Nanobody mutations against a Streptomyces YCII-related domain-containing protein

Target sequence: MRLVYVAMTCKAAKPVTDPEVVNSALRWADHEHGALEHARIHMSRTGACAVLFINSRAPADAQDYCRKLVIQALDGEPALAGWSLSECTPLPSL

Starting nanobody, numbered sequentially along the chain: EVQLVESGGGLVQAGGSLRLSCVASGIDIDELVVAWYRQPPGNERDWVATIVDDKTRYADSVKGRFTVSRDNAKNTLYLQMNSLEPEDTATYYCWDPLFNIWGQGTLVTVSS

All structures and binding effects here are computed, and none has been tested experimentally.

The first step puts serine in place of the nanobody's Leu98 and tyrosine in place of Phe99, both in CDR3. The leucine rests on target Cys49, Ala50 and Val51, and the phenylalanine on target His42. The pair is predicted to diminish binding and is dropped. No reliable bound arrangement emerges, perhaps because serine leaves that nonpolar patch uncovered.

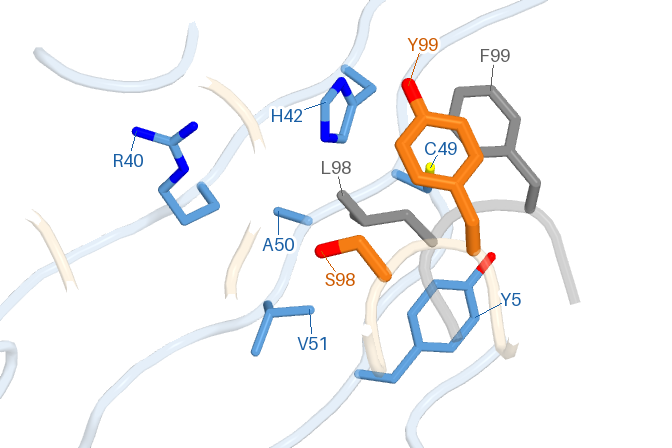
Leu98 to serine and Phe99 to tyrosine near target His42, Cys49 and Val51, with old side chains gray, new ones orange and target residues blue. In every panel, a dashed line is a polar contact in that particular model; the text counts only contacts that most of the models share.

Next come alanine in place of CDR1's Ile27, which grazes target His42, and tryptophan in place of CDR2's Val52, which contacts target Phe53. Together they are predicted to boost binding, and both enter the baseline. Ala27 makes no lasting contact, while Trp52 spans target His38 and Phe53, and the nanobody's Val33 also reaches Phe53. The broad indole ring plausibly helps, though the mutations are not separated.

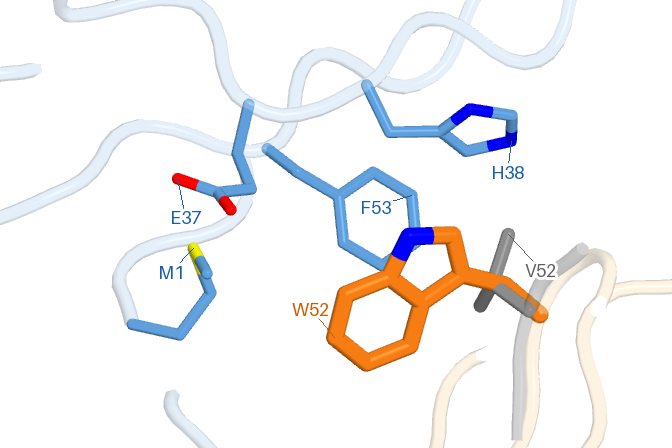
Val52 to tryptophan beside target His38 and Phe53, with the old binder overlaid on the new pose.

Serine in place of Trp52 changes the residue lying across target His38 and Phi53's aromatic rings. Binding is predicted to diminish sharply. Ser52 hydrogen-bonds to His38 but loses Phe53, suggesting that one polar bond cannot replace broad ring contact.

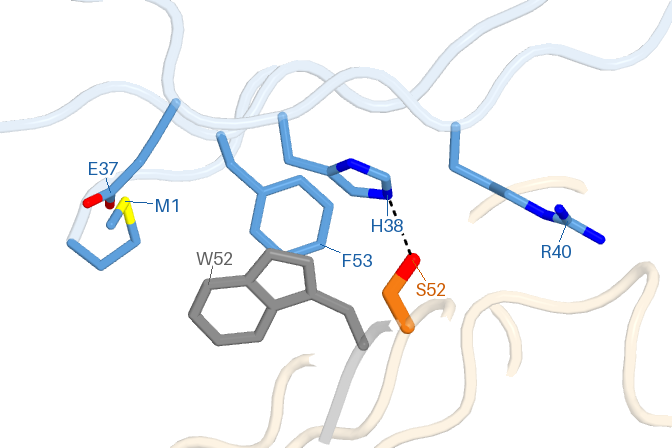
Trp52 to serine near target His38 and Phe53.

The baseline then receives lysine in place of Phe99, the partner of target His42. This is predicted to diminish binding greatly, and the nanobody finds no dependable placement. A flexible, charged chain is probably a poor substitute for a flat ring against histidine.

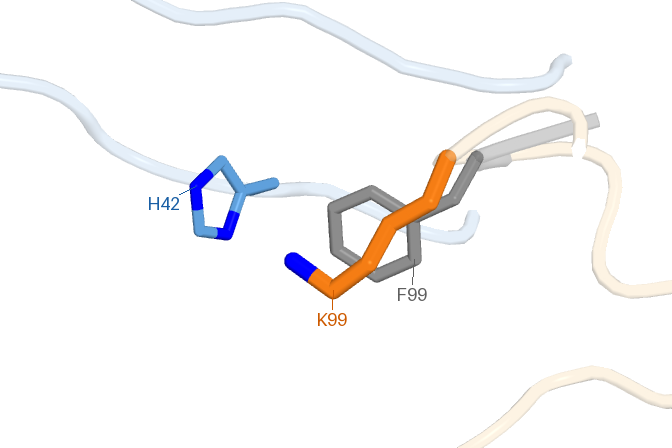
Phe99 to lysine beside target His42.

Another step combines aspartate in place of Arg57, which touches target Met1, with tyrosine in place of Phe99, against target His42. Predicted binding diminishes. Asp57 hydrogen-bonds to the Met1 backbone, but Tyr99 only skims His42, and contacts with target Leu3 and Leu94 are lost elsewhere. Either mutation could be responsible.

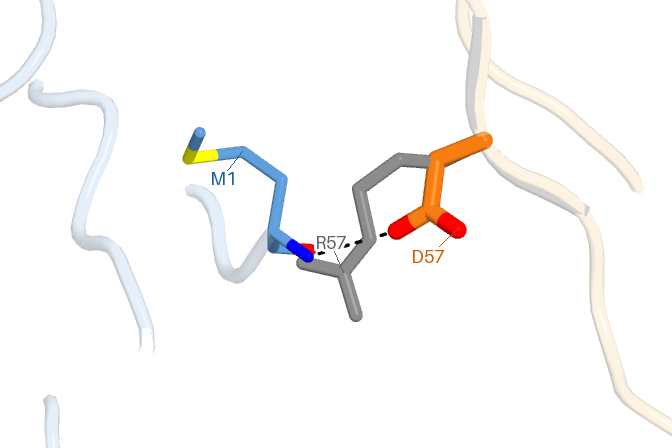
Arg57 to aspartate near target Met1, with the old binder overlaid on the new pose.

With asparagine in place of Asp53, a CDR2 residue in light contact with target His38, binding is predicted to diminish. Asn53 brushes target His38 and Arg40, while the nanobody's Arg57 and Trp95 lose contacts. Negative charge may matter near Arg40, which formed a salt bridge with Asp53 in the starting design.

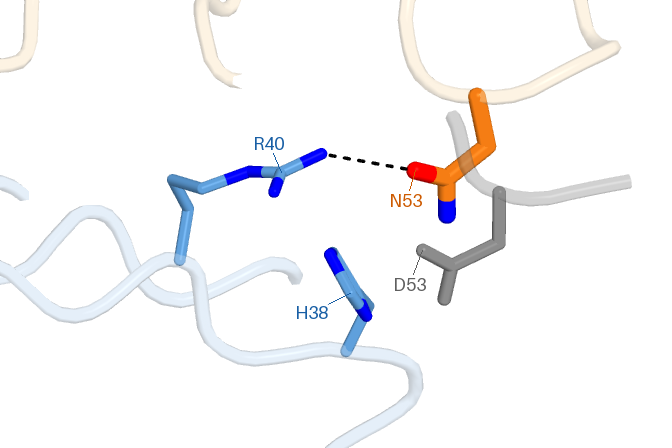
Asp53 to asparagine near target His38 and Arg40.

Aspartate in place of Trp52 revisits the contact with target His38 and Phe53. The prediction is for greatly diminished binding, with no trustworthy pose. As with serine, a short polar side chain seems unable to cover these rings.

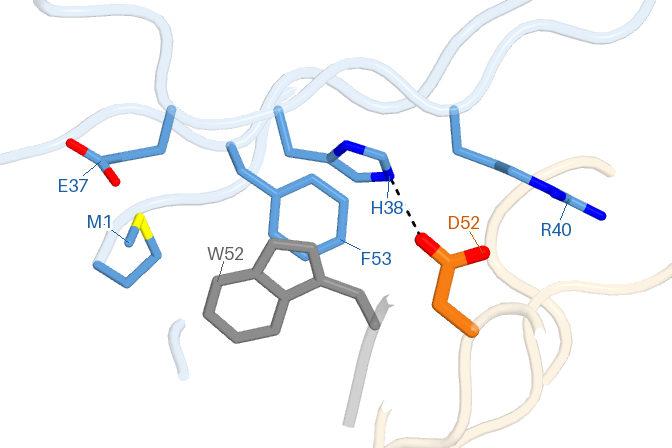
Trp52 to aspartate near target His38, Arg40 and Phe53.

Glycine in place of Leu32, which grazes target Arg40, comes with leucine in place of Phe99, against target His42. The combination is predicted to diminish binding. Gly32 stays marginal and Leu99 makes no steady contact, although the nanobody's Asp96 gains a salt bridge to Arg40. Losing the ring may be the cost, but glycine could also loosen CDR1.

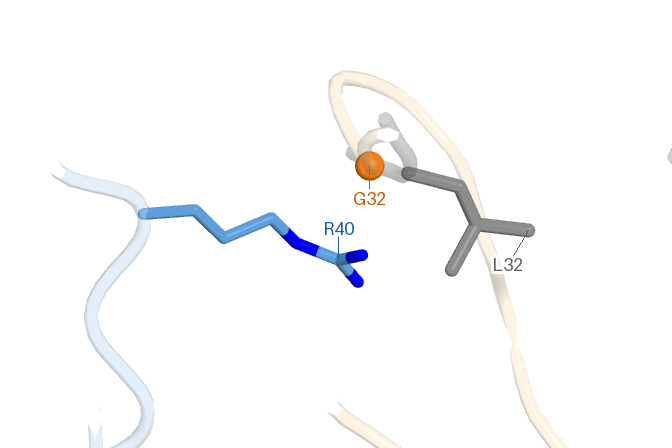
Leu32 to glycine beside target Arg40.

Now tyrosine goes in place of Pro97, which sits on target Leu3 and Val51, and arginine in place of Asn100, which has no steady partner. This is predicted to boost binding, so both join the baseline. Tyr97 keeps those contacts and adds target Leu91 and Pro92. Arg100 lies against target Tyr5 and Leu91 and forms a salt bridge with Glu87. Wider nonpolar coverage and the charge pair likely outweigh the contacts lost by the nanobody's Tyr37 and Trp95.

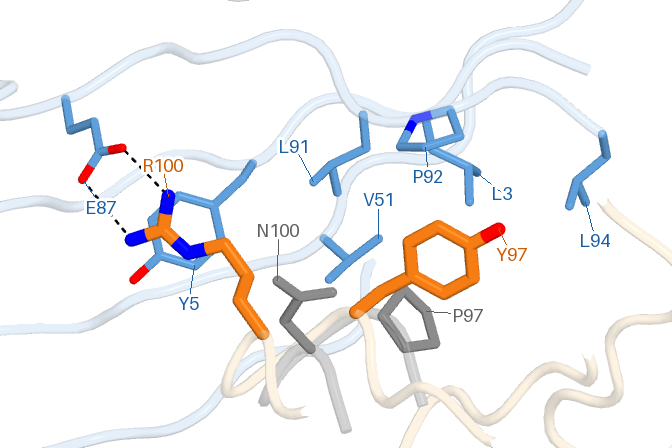
Pro97 to tyrosine and Asn100 to arginine among target Leu3, Tyr5, Val51, Glu87 and Leu91.

Alanine in place of Leu32 alters a side chain that only brushes target Arg40. Binding is predicted to get a boost, and the mutation is kept. Ala32 remains peripheral, but neighboring Glu31 gains a salt bridge to Arg40, and Asp53 trades its hydrogen bond to target His38 for packing. The benefit may be indirect, with the smaller residue letting CDR1 settle differently.

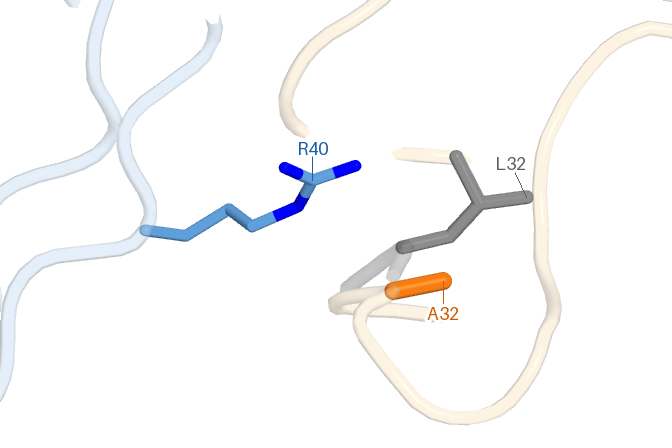
Leu32 to alanine beside target Arg40.

The following step uses serine in place of Tyr97, which covers target Leu3, Val51 and Leu91, and glycine in place of Arg100, which engages target Tyr5, Leu91 and Glu87. Predicted binding diminishes steeply, and no convincing complex forms. Removing a large ring and a charge pair together probably leaves CDR3 too little to hold.

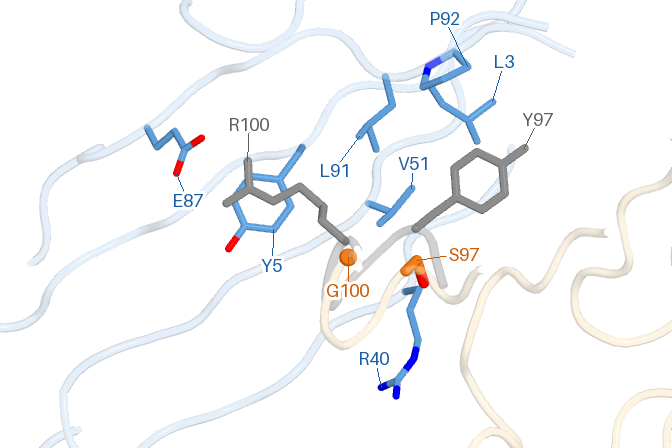
Tyr97 to serine and Arg100 to glycine near target Val51, Glu87 and Leu91, with the variant overlaid on the earlier pose.

Valine in place of Trp52 and asparagine in place of Arg100 restore two starting residues. The tryptophan touches target His38, Phe53 and Leu94, and the arginine target Tyr5, Leu91 and Glu87. The reversal is predicted to diminish binding substantially. Val52 misses His38, Asn100 retains only Tyr5, and Glu31 loses its salt bridge. Both replacements seem too short, though their shares are unknown.

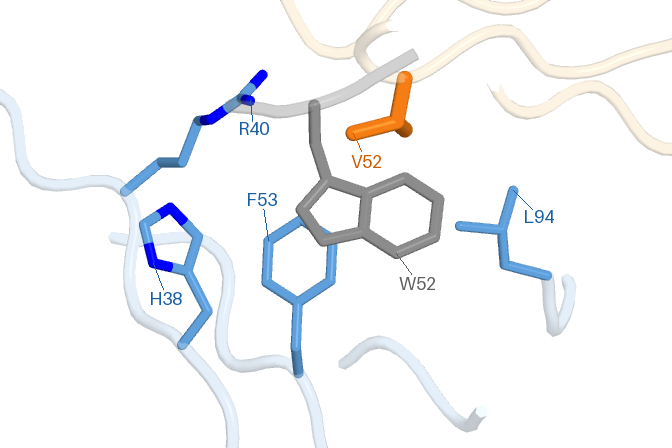
Trp52 to valine near target His38, Phe53 and Leu94.

Then valine goes in place of Arg57, lightly touching target Met1 and Leu94, and lysine in place of Phe99, on target His42. Binding is predicted to be much diminished. Val57 just reaches Leu94, Lys99 has no stable partner, and Glu31's salt bridge disappears. Lysine is the likelier cause, given its earlier result alone.

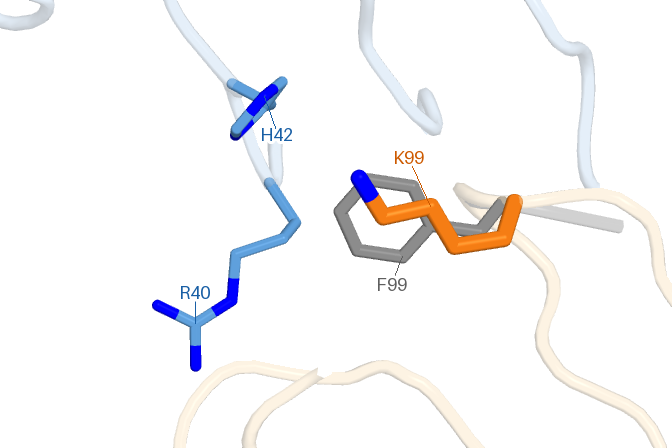
Phe99 to lysine near target Arg40 and His42.

Alanine in place of Thr50, which contacts target Leu94, is paired with glutamine in place of Tyr97, on target Leu3, Val51 and Leu91. These are predicted to diminish binding markedly. Both new residues make only glancing contacts. Glutamine comes near many target residues, but its polar, flexible chain probably fits this greasy surface less snugly than a ring.

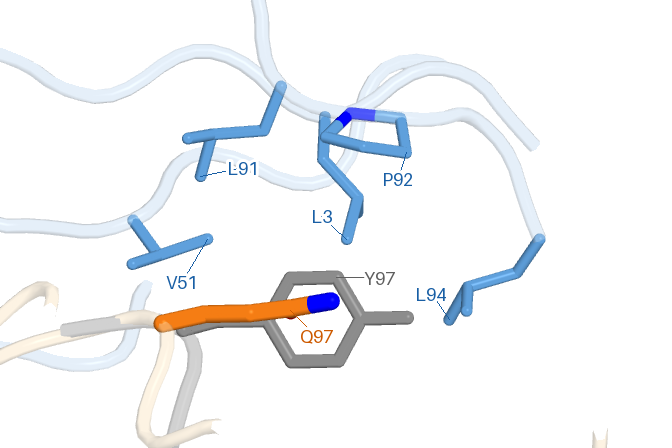
Tyr97 to glutamine near target Leu3, Val51 and Leu91.

Serine in place of Tyr97 next accompanies proline in place of Leu98. The tyrosine covers target Leu3, Val51 and Leu91, and the leucine target Arg40, His42, Cys49, Ala50 and Val51. The calculations predict heavily diminished binding and give no credible pose. Two central contacts shrink at once, and proline may also distort the loop.

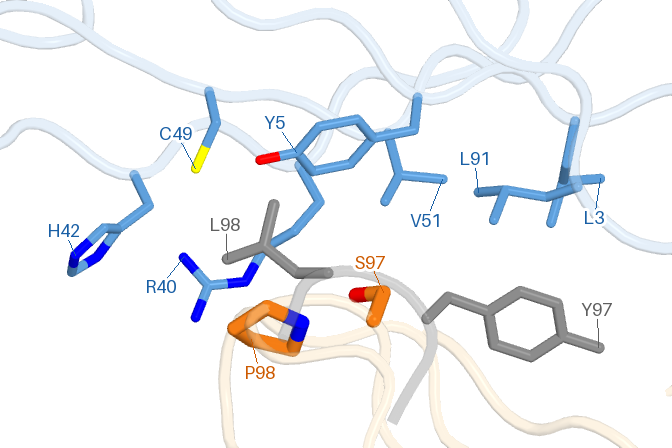
Tyr97 to serine and Leu98 to proline near target His42, Cys49, Val51 and Leu91, with the variant overlaid on the earlier pose.

Phenylalanine in place of Leu98 changes only the residue nestled among target Arg40, His42, Cys49, Ala50 and Val51. It is predicted to diminish binding strongly. Phe98 touches the same residues, but Tyr97 loses target Val51 and Phe99 loses target His42. The larger ring apparently pushes its neighbors out of position.

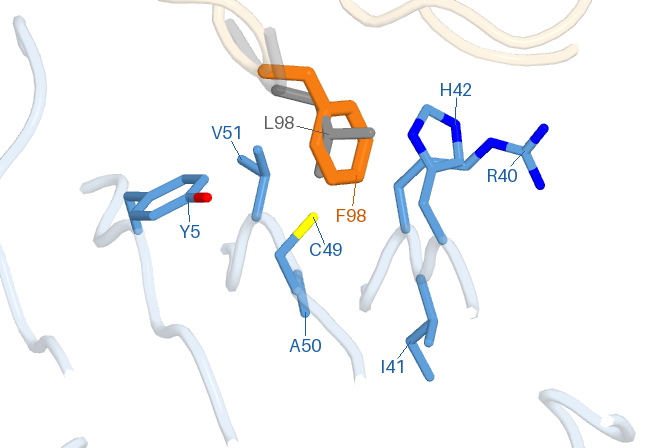
Leu98 to phenylalanine among target Arg40, His42, Cys49, Ala50 and Val51.

Serine goes in place of both Asp53, against target His38, and Tyr97, against target Leu3, Val51 and Leu91. Predicted binding is greatly diminished. Ser53 has no lasting contact, Ser97 only skims the surface, and target Arg40 exchanges the nanobody's Glu31 and Val33 for Asp28 and Asp96. The new polar contacts seem unable to repay the lost packing.

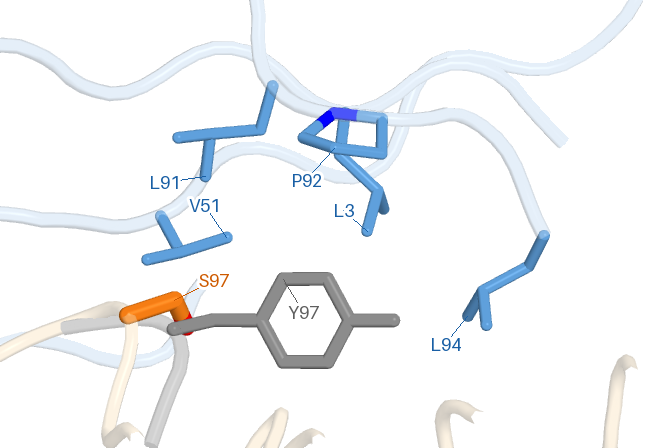
Tyr97 to serine near target Leu3, Val51 and Leu91.

The best design carries Ala27, Ala32, Trp52, Tyr97 and Arg100. It is predicted to bind far better than the start, with a confidently modeled interface.

Final nanobody: EVQLVESGGGLVQAGGSLRLSCVASGADIDEAVVAWYRQPPGNERDWVATIWDDKTRYADSVKGRFTVSRDNAKNTLYLQMNSLEPEDTATYYCWDYLFRIWGQGTLVTVSS

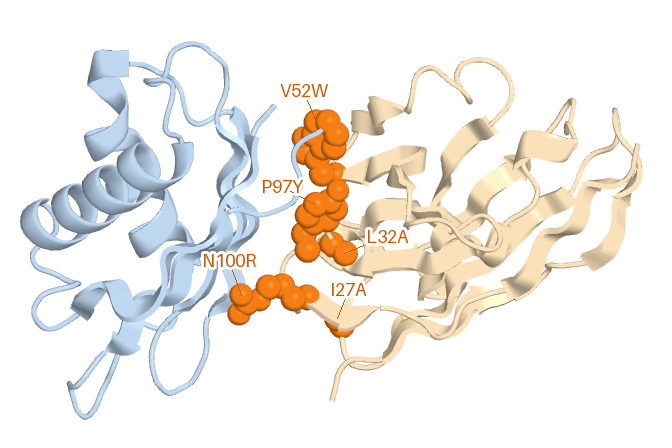
The final complex, with the target pale blue, the nanobody pale orange and side chains that differ from the start as orange spheres.

For this target, the predictions favor fitted nonpolar contacts supported by charge pairs. The nanobody does best with tryptophan at 52 across target His38 and Phe53, tyrosine at 97 over target Leu3, Val51 and Leu91, leucine at 98 on the target's Cys49 to Val51 stretch, and phenylalanine at 99 against target His42. Around these, the favored design pairs Arg100 with target Glu87 and Glu31 with target Arg40, keeps Asp53, and has alanine at 32. The clearest things to avoid are short polar residues at 52, lysine at 99 and a bulkier ring at 98. Small or polar replacements at 97 also fare poorly, though they were only tried alongside other mutations.